# Antibody Fv design against an archaeal sigma-70 region 4 domain protein

The target is an archaeal protein annotated as containing an RNA polymerase sigma factor 70 region 4 type 2 domain. The sequence used may be only one domain of it.

Target sequence: MKNNKKKEEYISIPSHVLKDRTLSVLEALVEYLKEKQNLTYHEISILINRDERNIWTVYSRAKKKRENARKRNKK

Starting Fv: VH: QVQLVESGGGLVQPGGSLRLSCAASGFTFSNGPMSWVRQAPGKGLEWVSAILGNLGLTYYADSVKGRFTISRDNSKNTLYLQMNSLRAEDTAVYYCARLVEGKGPQVYFYVWGQGTLVTVSS VL: QSALTQPASVSGSPGQSITISCTGTSSDVGSYSYVSWYQQHPGKAPKLMIYGDSNRPSGVSNRFSGSKSGNTASLTISGLQAGDEADYYCSSYVSGEIRYVFGTGTKVEIK

Backbone model:
Amino acid sequence: MKNNKKKEEYISIPSHVLKDRTLSVLEALVEYLKEKQNLTYHEISILINRDERNIWTVYSRAKKKRENARKRNKK
Amino acid sequence: QVQLVESGGGLVQPGGSLRLSCAASGFTFSNGPMSWVRQAPGKGLEWVSAILGNLGLTYYADSVKGRFTISRDNSKNTLYLQMNSLRAEDTAVYYCARLVEGKGPQVYFYVWGQGTLVTVSS
Amino acid sequence: QSALTQPASVSGSPGQSITISCTGTSSDVGSYSYVSWYQQHPGKAPKLMIYGDSNRPSGVSNRFSGSKSGNTASLTISGLQAGDEADYYCSSYVSGEIRYVFGTGTKVEIK
């Protein structure tokens, strides 16, 4: 099935998203697109031309890194 | 309390046009993925079209591509299906459905409307 | 558009277990995709029973279970009851192509 896109595929990314050194650049980007833009894994895959299963793995790593950083700060 | 209500079905001649509406309530529409699924009398379910997320990407089954257009109006919490060049084989109950992304890259039909009947005959 | 293959009907006695198969390919049922299952009573809209191959949504009886092996997904209904008489459809999302397919449907009959 071929899909026709009529609207711009442009999304602005605030530069502060990349300031967090806990995450890789790709992890920070995917986290932002998933959480702040509410995109599905497939939409992110189209937007940044990466396989949607890779996007899922990247996001899972970001969430784990956030959880681990939170535990360190509590102690 | 999530509800989907379809409307706009009816009798139409081959080659005609019809616009279906799906009014959503009990949740903020806010670019969540939505779909149309149809069922011919006495037959199985057939996926028709989907509109995804904030990007508004649209997808169609081969059987309707070029003739049907899915769209939404978030200010009215309403999904639309514009059906042009209708054929007898388009006769079906048309359901709208809310899609949900599960764990990982999966999408499934979480909430369904009760359907609206479209009959294409001369 | 190809449909996933399901038996036309499956029957069982009250209290028995039955299994409905859903067969496709590696790209729509296999390891690269996820299967969901829907119950439809006559004249009613479909209802989600299983998603992600084996997960039950809240409010669905634990008598319904899903599994997948190779290119075949299965829905098992244990402790069959009269209210389980309905049509059952599997569905998948084809990986890499935003394309959704349904199975041919299975009528469950209680004898």

The site is largely helical, taking in K34, Q37, Y41, H42, E43, I46, L47, E52, R53 and W56, along with loop residues E9, I11, N38, L39 and T40. All structures and binding effects described here are inferred by computation, not observed in experiments.

Binder residues carry the prefix VH or VL, and unprefixed residues belong to the target. Numbering runs sequentially along each chain and follows no antibody scheme. Each variant is built on and compared with the template, meaning the best design so far.

## CDR-H2 and CDR-L1

Variant 1 combines VH N54->S with VL Y32->E. In the starting design, VH N54 hydrogen-bonds to the backbone of Q37 and, through its own backbone, to E43, while VL Y32 rests against R53. The takeaway for this pair is that predicted binding improves, and the variant becomes the template.

The serine bonds to the backbones of Q37 and N38, and the glutamate forms a salt bridge with R53. Nearby, VH P33 meets T40, VH L52 meets H42, and the VH G56 backbone bonds to E43. A snugger loop and better charge pairing may both help, but their contributions cannot be separated.

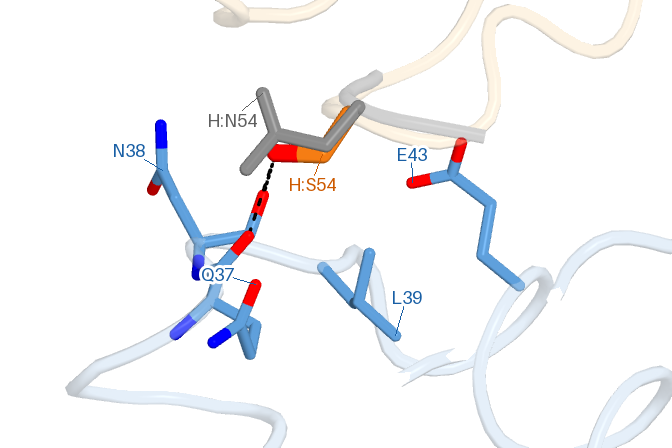
VH N54->S near Q37, N38, L39 and E43, with the old side chain in gray, the new one in orange and target residues in blue. Only one of the repeated predictions is pictured each time, with dashes for its possible hydrogen bonds; the text goes by what most predictions agree on, which may be fewer bonds.

Variant 2 is VH G53->Y, at a CDR-H2 glycine whose backbone hydrogen-bonds to E43. Modelled binding after this swap is reduced. The tyrosine only grazes E43. The VH G56 bond and VH L57 packing at E43 disappear, and VH S54 replaces VH L55 against L39. The ring probably disturbs the way the loop wraps around the glutamate.

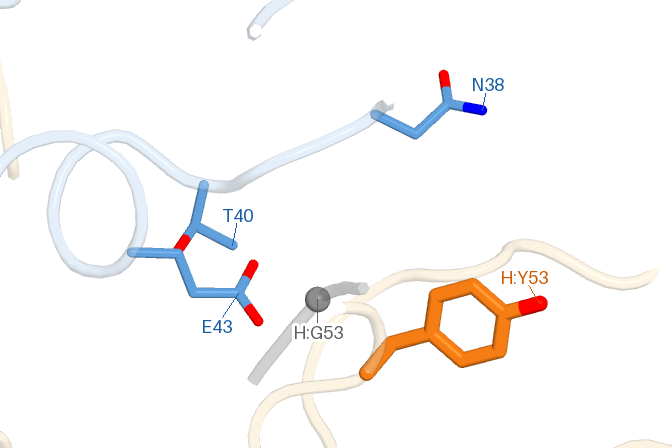
VH G53->Y with target N38, T40 and E43.

Variant 3 is VH L55->R. The leucine lies against E9, L39 and E43, and its backbone bonds to E43. Under this swap, the interface is predicted to become much weaker. Arginine keeps the E43 contacts but leaves E9 and L39, and forms no salt bridge despite the acids nearby. The VH G53 bond to E43 also goes, as does packing at T40 and W56. The spot seems to suit a compact nonpolar group better than a long charged one.

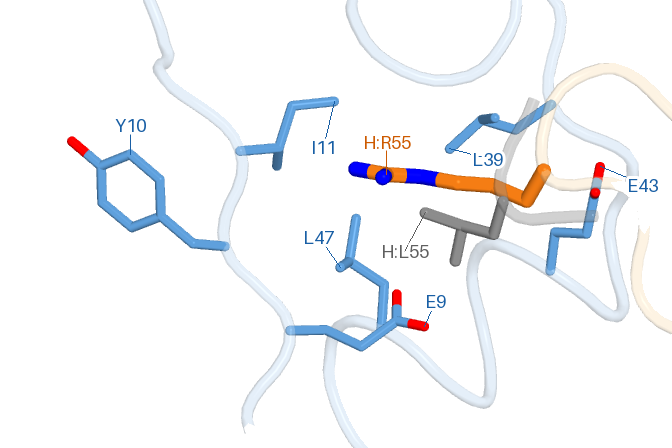
VH L55->R with target E9, Y10, I11, L39, E43 and L47.

Variant 4, VH G53->A, puts a methyl group on the glycine that bonds to E43. With this modification, computed affinity falls. Alanine scarcely reaches E43, and the neighbouring VH G56 and VH L57 contacts with it are again lost, along with VH L52 on H42. New packing at N4 and R53 does not compensate. Since small and large side chains both do worse, the loop probably depends on glycine's tight fit or backbone freedom.

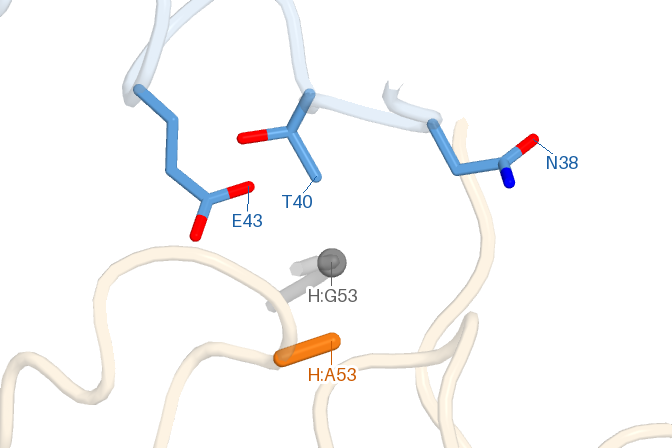
VH G53->A with target N38, T40 and E43.

## CDR-L3 and the interface rim

Variant 5 is VL I98->P, at a CDR-L3 residue that sits against H42. Predicted affinity goes up, and this variant is the new template. Proline keeps the H42 contact. The VH L57 backbone gains a hydrogen bond to E43, while VL S95 loses one to E52. Proline may steady the loop in a useful shape, though the local contacts alone do not explain the gain.

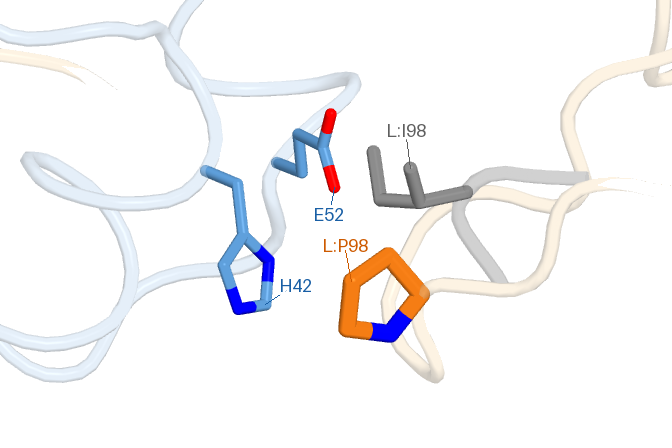
VL I98->P with target H42 and E52.

Variant 6 pairs VH S30->N in CDR-H1 with VH Q106->S in CDR-H3. Neither original residue has a steady contact with the target. Here the computed result is better binding, so both swaps enter the template. The asparagine just brushes N38 and the serine stays off the target, leaving no clear explanation in the contacts.

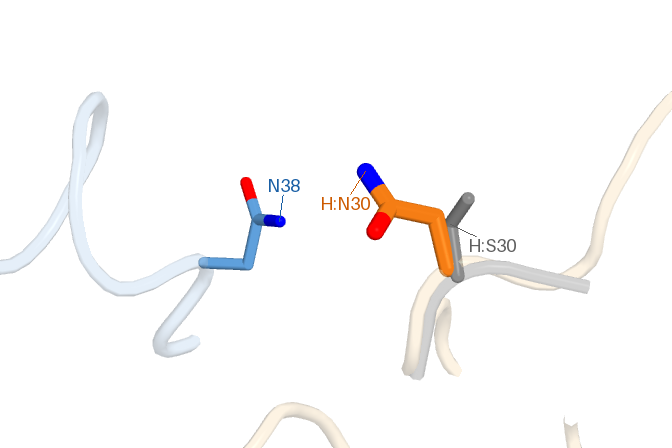
VH S30->N with target N38.

Variant 7 combines VH K103->R and VL S95->K, whose original residues lean on W56 and E52 respectively. Predicted binding after these swaps is essentially unchanged, and the template stays as it is. Each new side chain keeps the same partner, and VH L57 picks up a contact with K6. The new lysine makes no salt bridge with E52, so placing a positive charge near an acid appears insufficient.

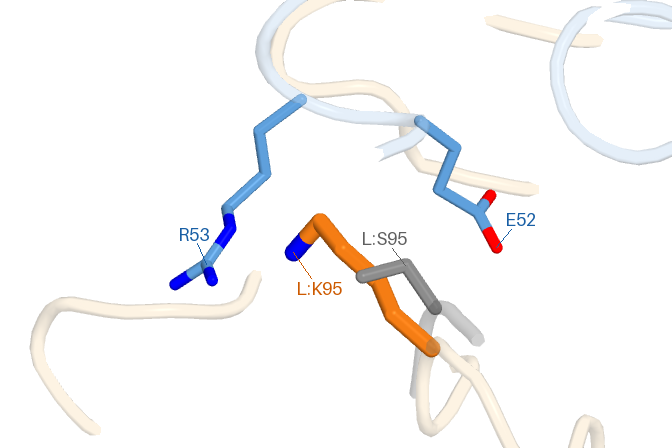
VL S95->K with target E52 and R53.

## The H42 and W56 patches

Variant 8 combines VH Y59->D and VH G104->L. The CDR-H2 tyrosine both packs against and hydrogen-bonds to H42, while the CDR-H3 glycine skims R53 and W56. Under these swaps, the modelled interface becomes far weaker.

Aspartate loses hold of H42, and leucine makes only glancing contact with Y41 and W56. VH K103 leaves W56 for a backbone bond to Y41, VH E101 comes close to the like-charged E52, and contacts with T40 and E43 drop out. Both the missing ring and a displaced CDR-H3 could be responsible.

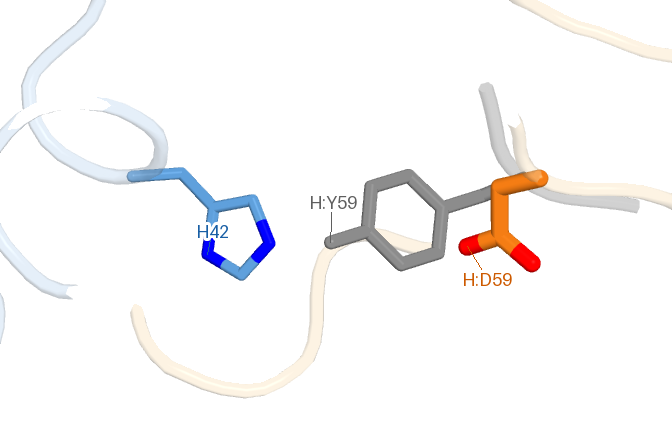
VH Y59->D with target H42.

Variant 9 is VH G104->N alone, replacing the glycine beside R53 and W56. Its expected affinity for the target falls. Asparagine hardly touches W56. VH K103 trades its packing on W56 for a backbone hydrogen bond, and VH P105 lifts away from Y41 and E52. The glycine probably matters because it lets its neighbours sit against the target.

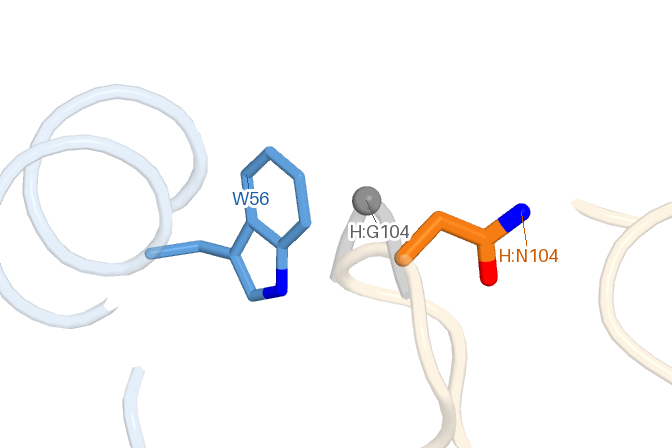
VH G104->N with target W56.

Variant 10, VH Y59->F, removes the hydroxyl from the tyrosine that bonds to and packs against H42. Predicted affinity stays about the same, and the template keeps tyrosine. Phenylalanine preserves the packing without the hydrogen bond, which suggests that the ring supplies most of this position's value.

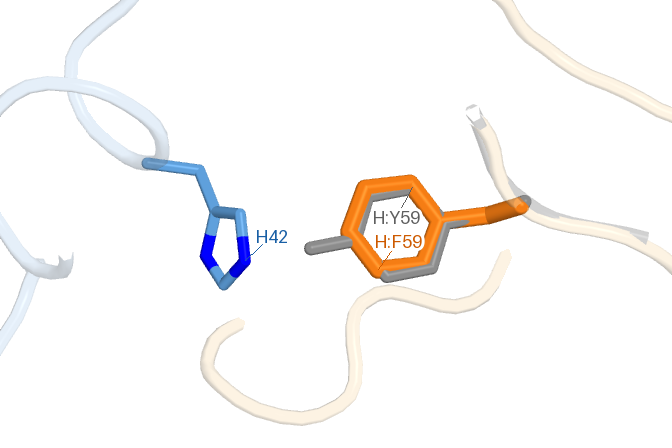
VH Y59->F with target H42.

## CDR-H3 and its neighbours, from K34 to R53

Variant 11 pairs VH E101->D with VH G102->W. The glutamate forms a salt bridge with K34, packs against T40 and Y41, and bonds to the Y41 backbone. The glycine only grazes W56. The upshot is that predicted binding deteriorates sharply.

Aspartate retains the glutamate's contacts, but tryptophan finds little more than a light touch on Y41. VH P105 loses Y41 and E52, and the salt bridge from VL E32 to R53 breaks. The shorter acid, the bulky ring or both may pull CDR-H3 out of position.

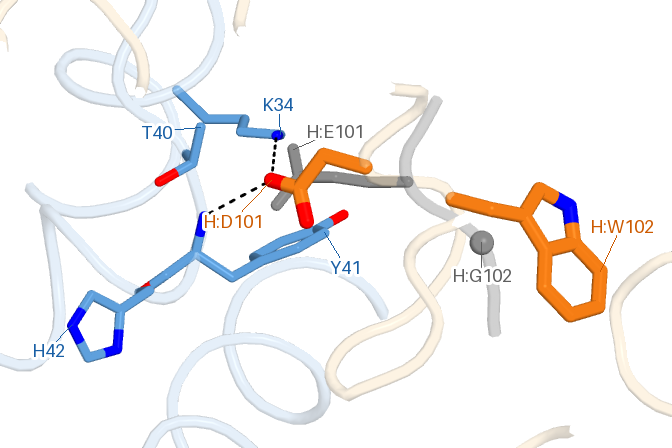
VH E101->D and VH G102->W with target K34, T40, Y41 and H42.

Variant 12 combines VH L52->F and VH P105->A. The leucine rests on H42 and E43, and the proline lies against Y41, E52, R53 and W56. Computed binding after this pair is reduced. Phenylalanine additionally reaches T40, but the backbone bonds from VH G53 and VH G56 to E43, and from VH S54 to N38, are lost. Alanine no longer reaches R53 or W56. Crowding in CDR-H2 and thinner packing in CDR-H3 are both plausible causes.

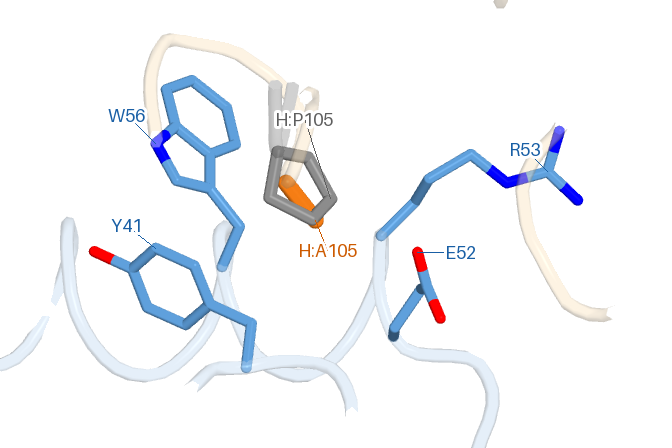
VH P105->A with target Y41, E52, R53 and W56.

Variant 13 joins VH Y59->W with VL Y93->K. These tyrosines pack against and hydrogen-bond to H42 and E52 respectively. With both swaps, the interface is expected to become much weaker. Tryptophan still lies on H42, and lysine forms a salt bridge with E52. However, the salt bridge to R53 is lost, as is packing of VH L57 on I46 and VL S95 on E52. The new charge pair apparently cannot offset the wider disruption, which could stem from either swap.

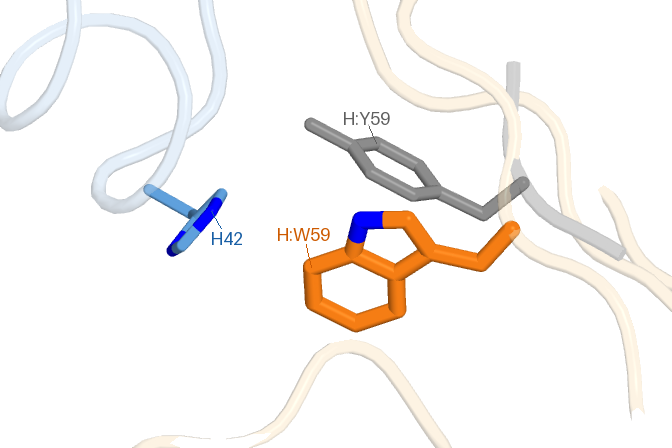
VH Y59->W with target H42.

## The patch around L39 and L47

Variant 14 is VH L55->H. In the current template, the leucine nestles against E9, L39, E43 and L47, with its backbone bonded to E43. With histidine in its place, modelled affinity falls steeply. The ring hydrogen-bonds to E9 but gives up the leucine's contacts, while VH G53 loses its bond to E43 and VH S54 its bonds to N38. The leucine's nonpolar packing likely helps to seat the whole loop.

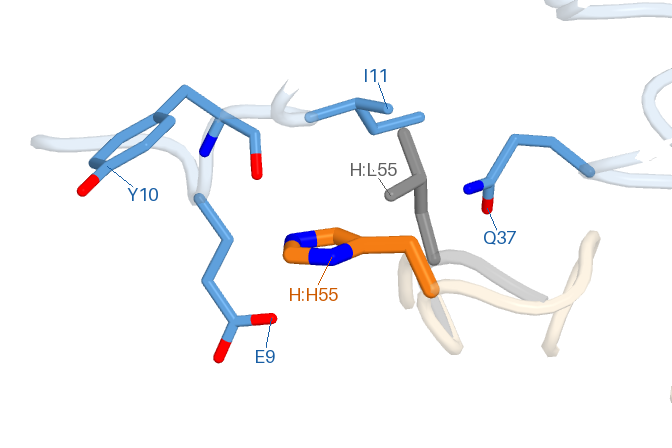
VH L55->H with target E9, Y10, I11 and Q37, showing the old binder laid onto the new pose.

Variant 15, VH L55->N, replaces the same leucine with a polar residue of similar size. Predicted affinity goes down, though less than with arginine or histidine. Asparagine holds on to L39 and E43 but misses E9 and L47. The binder shifts on the target, losing the VH S54 bond to E43 and VL S95 packing on E52. A leucine-like shape seems to preserve part of the fit, but a polar amide probably suits this partly hydrophobic patch poorly.

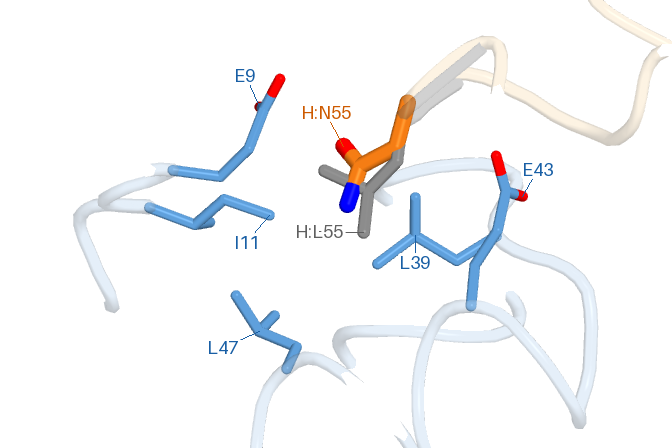
VH L55->N with target E9, I11, L39, E43 and L47.

## CDR-H3 at Y41 and CDR-H1 at N38

Variant 16 combines VH E101->D and VH K103->L. The glutamate engages K34, T40 and Y41, and the lysine lies against W56. The computed outcome is that binding deteriorates greatly. Aspartate keeps those partners and adds a backbone bond to K34, but leucine only skims Y41 and W56. VH P105 comes off Y41, and VL G96 loses its backbone bond to E52. Leucine may lack the reach that lysine and arginine have for W56. The shorter acid is also suspect, since both variants containing it fare badly, but it is never tested alone.

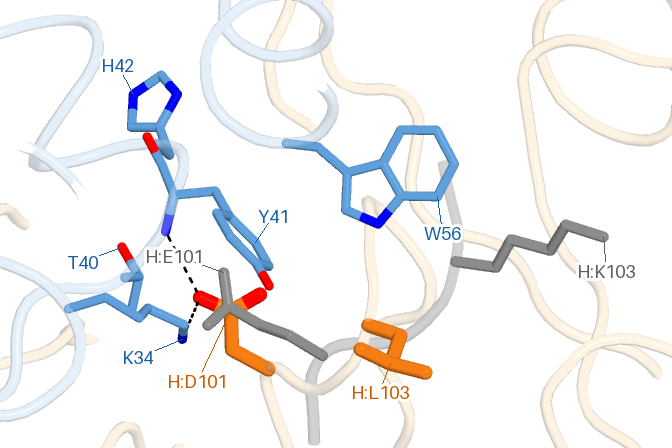
VH E101->D and VH K103->L with target K34, T40, Y41, H42 and W56.

Variant 17, VH N30->S, restores the starting residue where asparagine lightly touches N38. Predicted binding after this swap is about the same, so the template keeps asparagine. Serine brushes N38 just as lightly. This suggests that the gain in variant 6 owes more to VH Q106->S, perhaps through an indirect effect on the shape of CDR-H3.

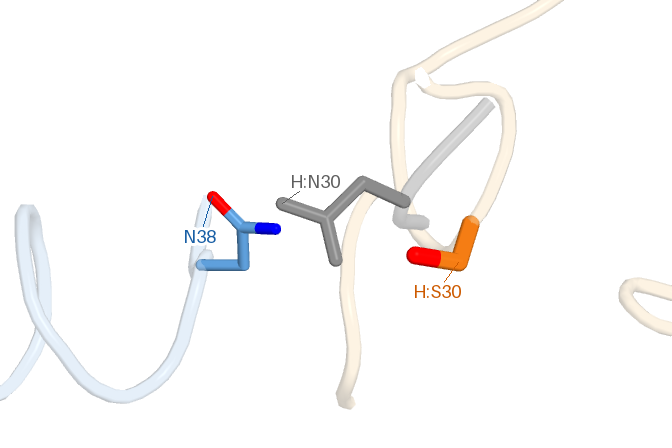
VH N30->S with target N38.

## The overall best design

The best design is variant 6, which carries VH S30->N, VH N54->S, VH Q106->S, VL Y32->E and VL I98->P. It is predicted to bind far better than the starting Fv, and its interface is modelled with confidence.

Final Fv: VH: QVQLVESGGGLVQPGGSLRLSCAASGFTFNNGPMSWVRQAPGKGLEWVSAILGSLGLTYYADSVKGRFTISRDNSKNTLYLQMNSLRAEDTAVYYCARLVEGKGPSVYFYVWGQGTLVTVSS VL: QSALTQPASVSGSPGQSITISCTGTSSDVGSESYVSWYQQHPGKAPKLMIYGDSNRPSGVSNRFSGSKSGNTASLTISGLQAGDEADYYCSSYVSGEPRYVFGTGTKVEIK

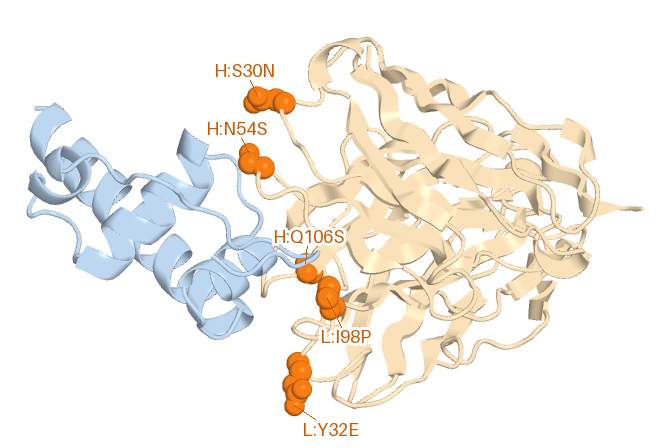
The whole final complex, with the target in pale blue, the binder in pale orange and side chains that differ from the start as orange spheres.

## What this target wants from a binder

The predictions favor a CDR-H2 loop that wraps E43 in backbone hydrogen bonds. That arrangement works best with glycine at VH 53 and leucine at VH 55, the latter packed against L39 and L47. The best design also has a small serine at VH 54, bonding to the backbones of Q37 and N38. At H42, the models favor an aromatic ring at VH 59, either tyrosine or phenylalanine, and proline at VL 98.

In CDR-H3, they favor keeping VH E101 at K34, a long lysine or arginine at VH 103 against W56, glycine at VH 104, and VH P105 across Y41 and W56. On the light chain, the preferred design pairs VL E32 with R53 and VL Y93 with E52. Apart from VH G104, the evidence for these CDR-H3 and light-chain choices comes from paired swaps, so it is less certain.

The predictions argue against adding side chains at VH 53 or VH 104, putting polar or charged residues at VH 55, and trading established packing for an isolated hydrogen bond or salt bridge.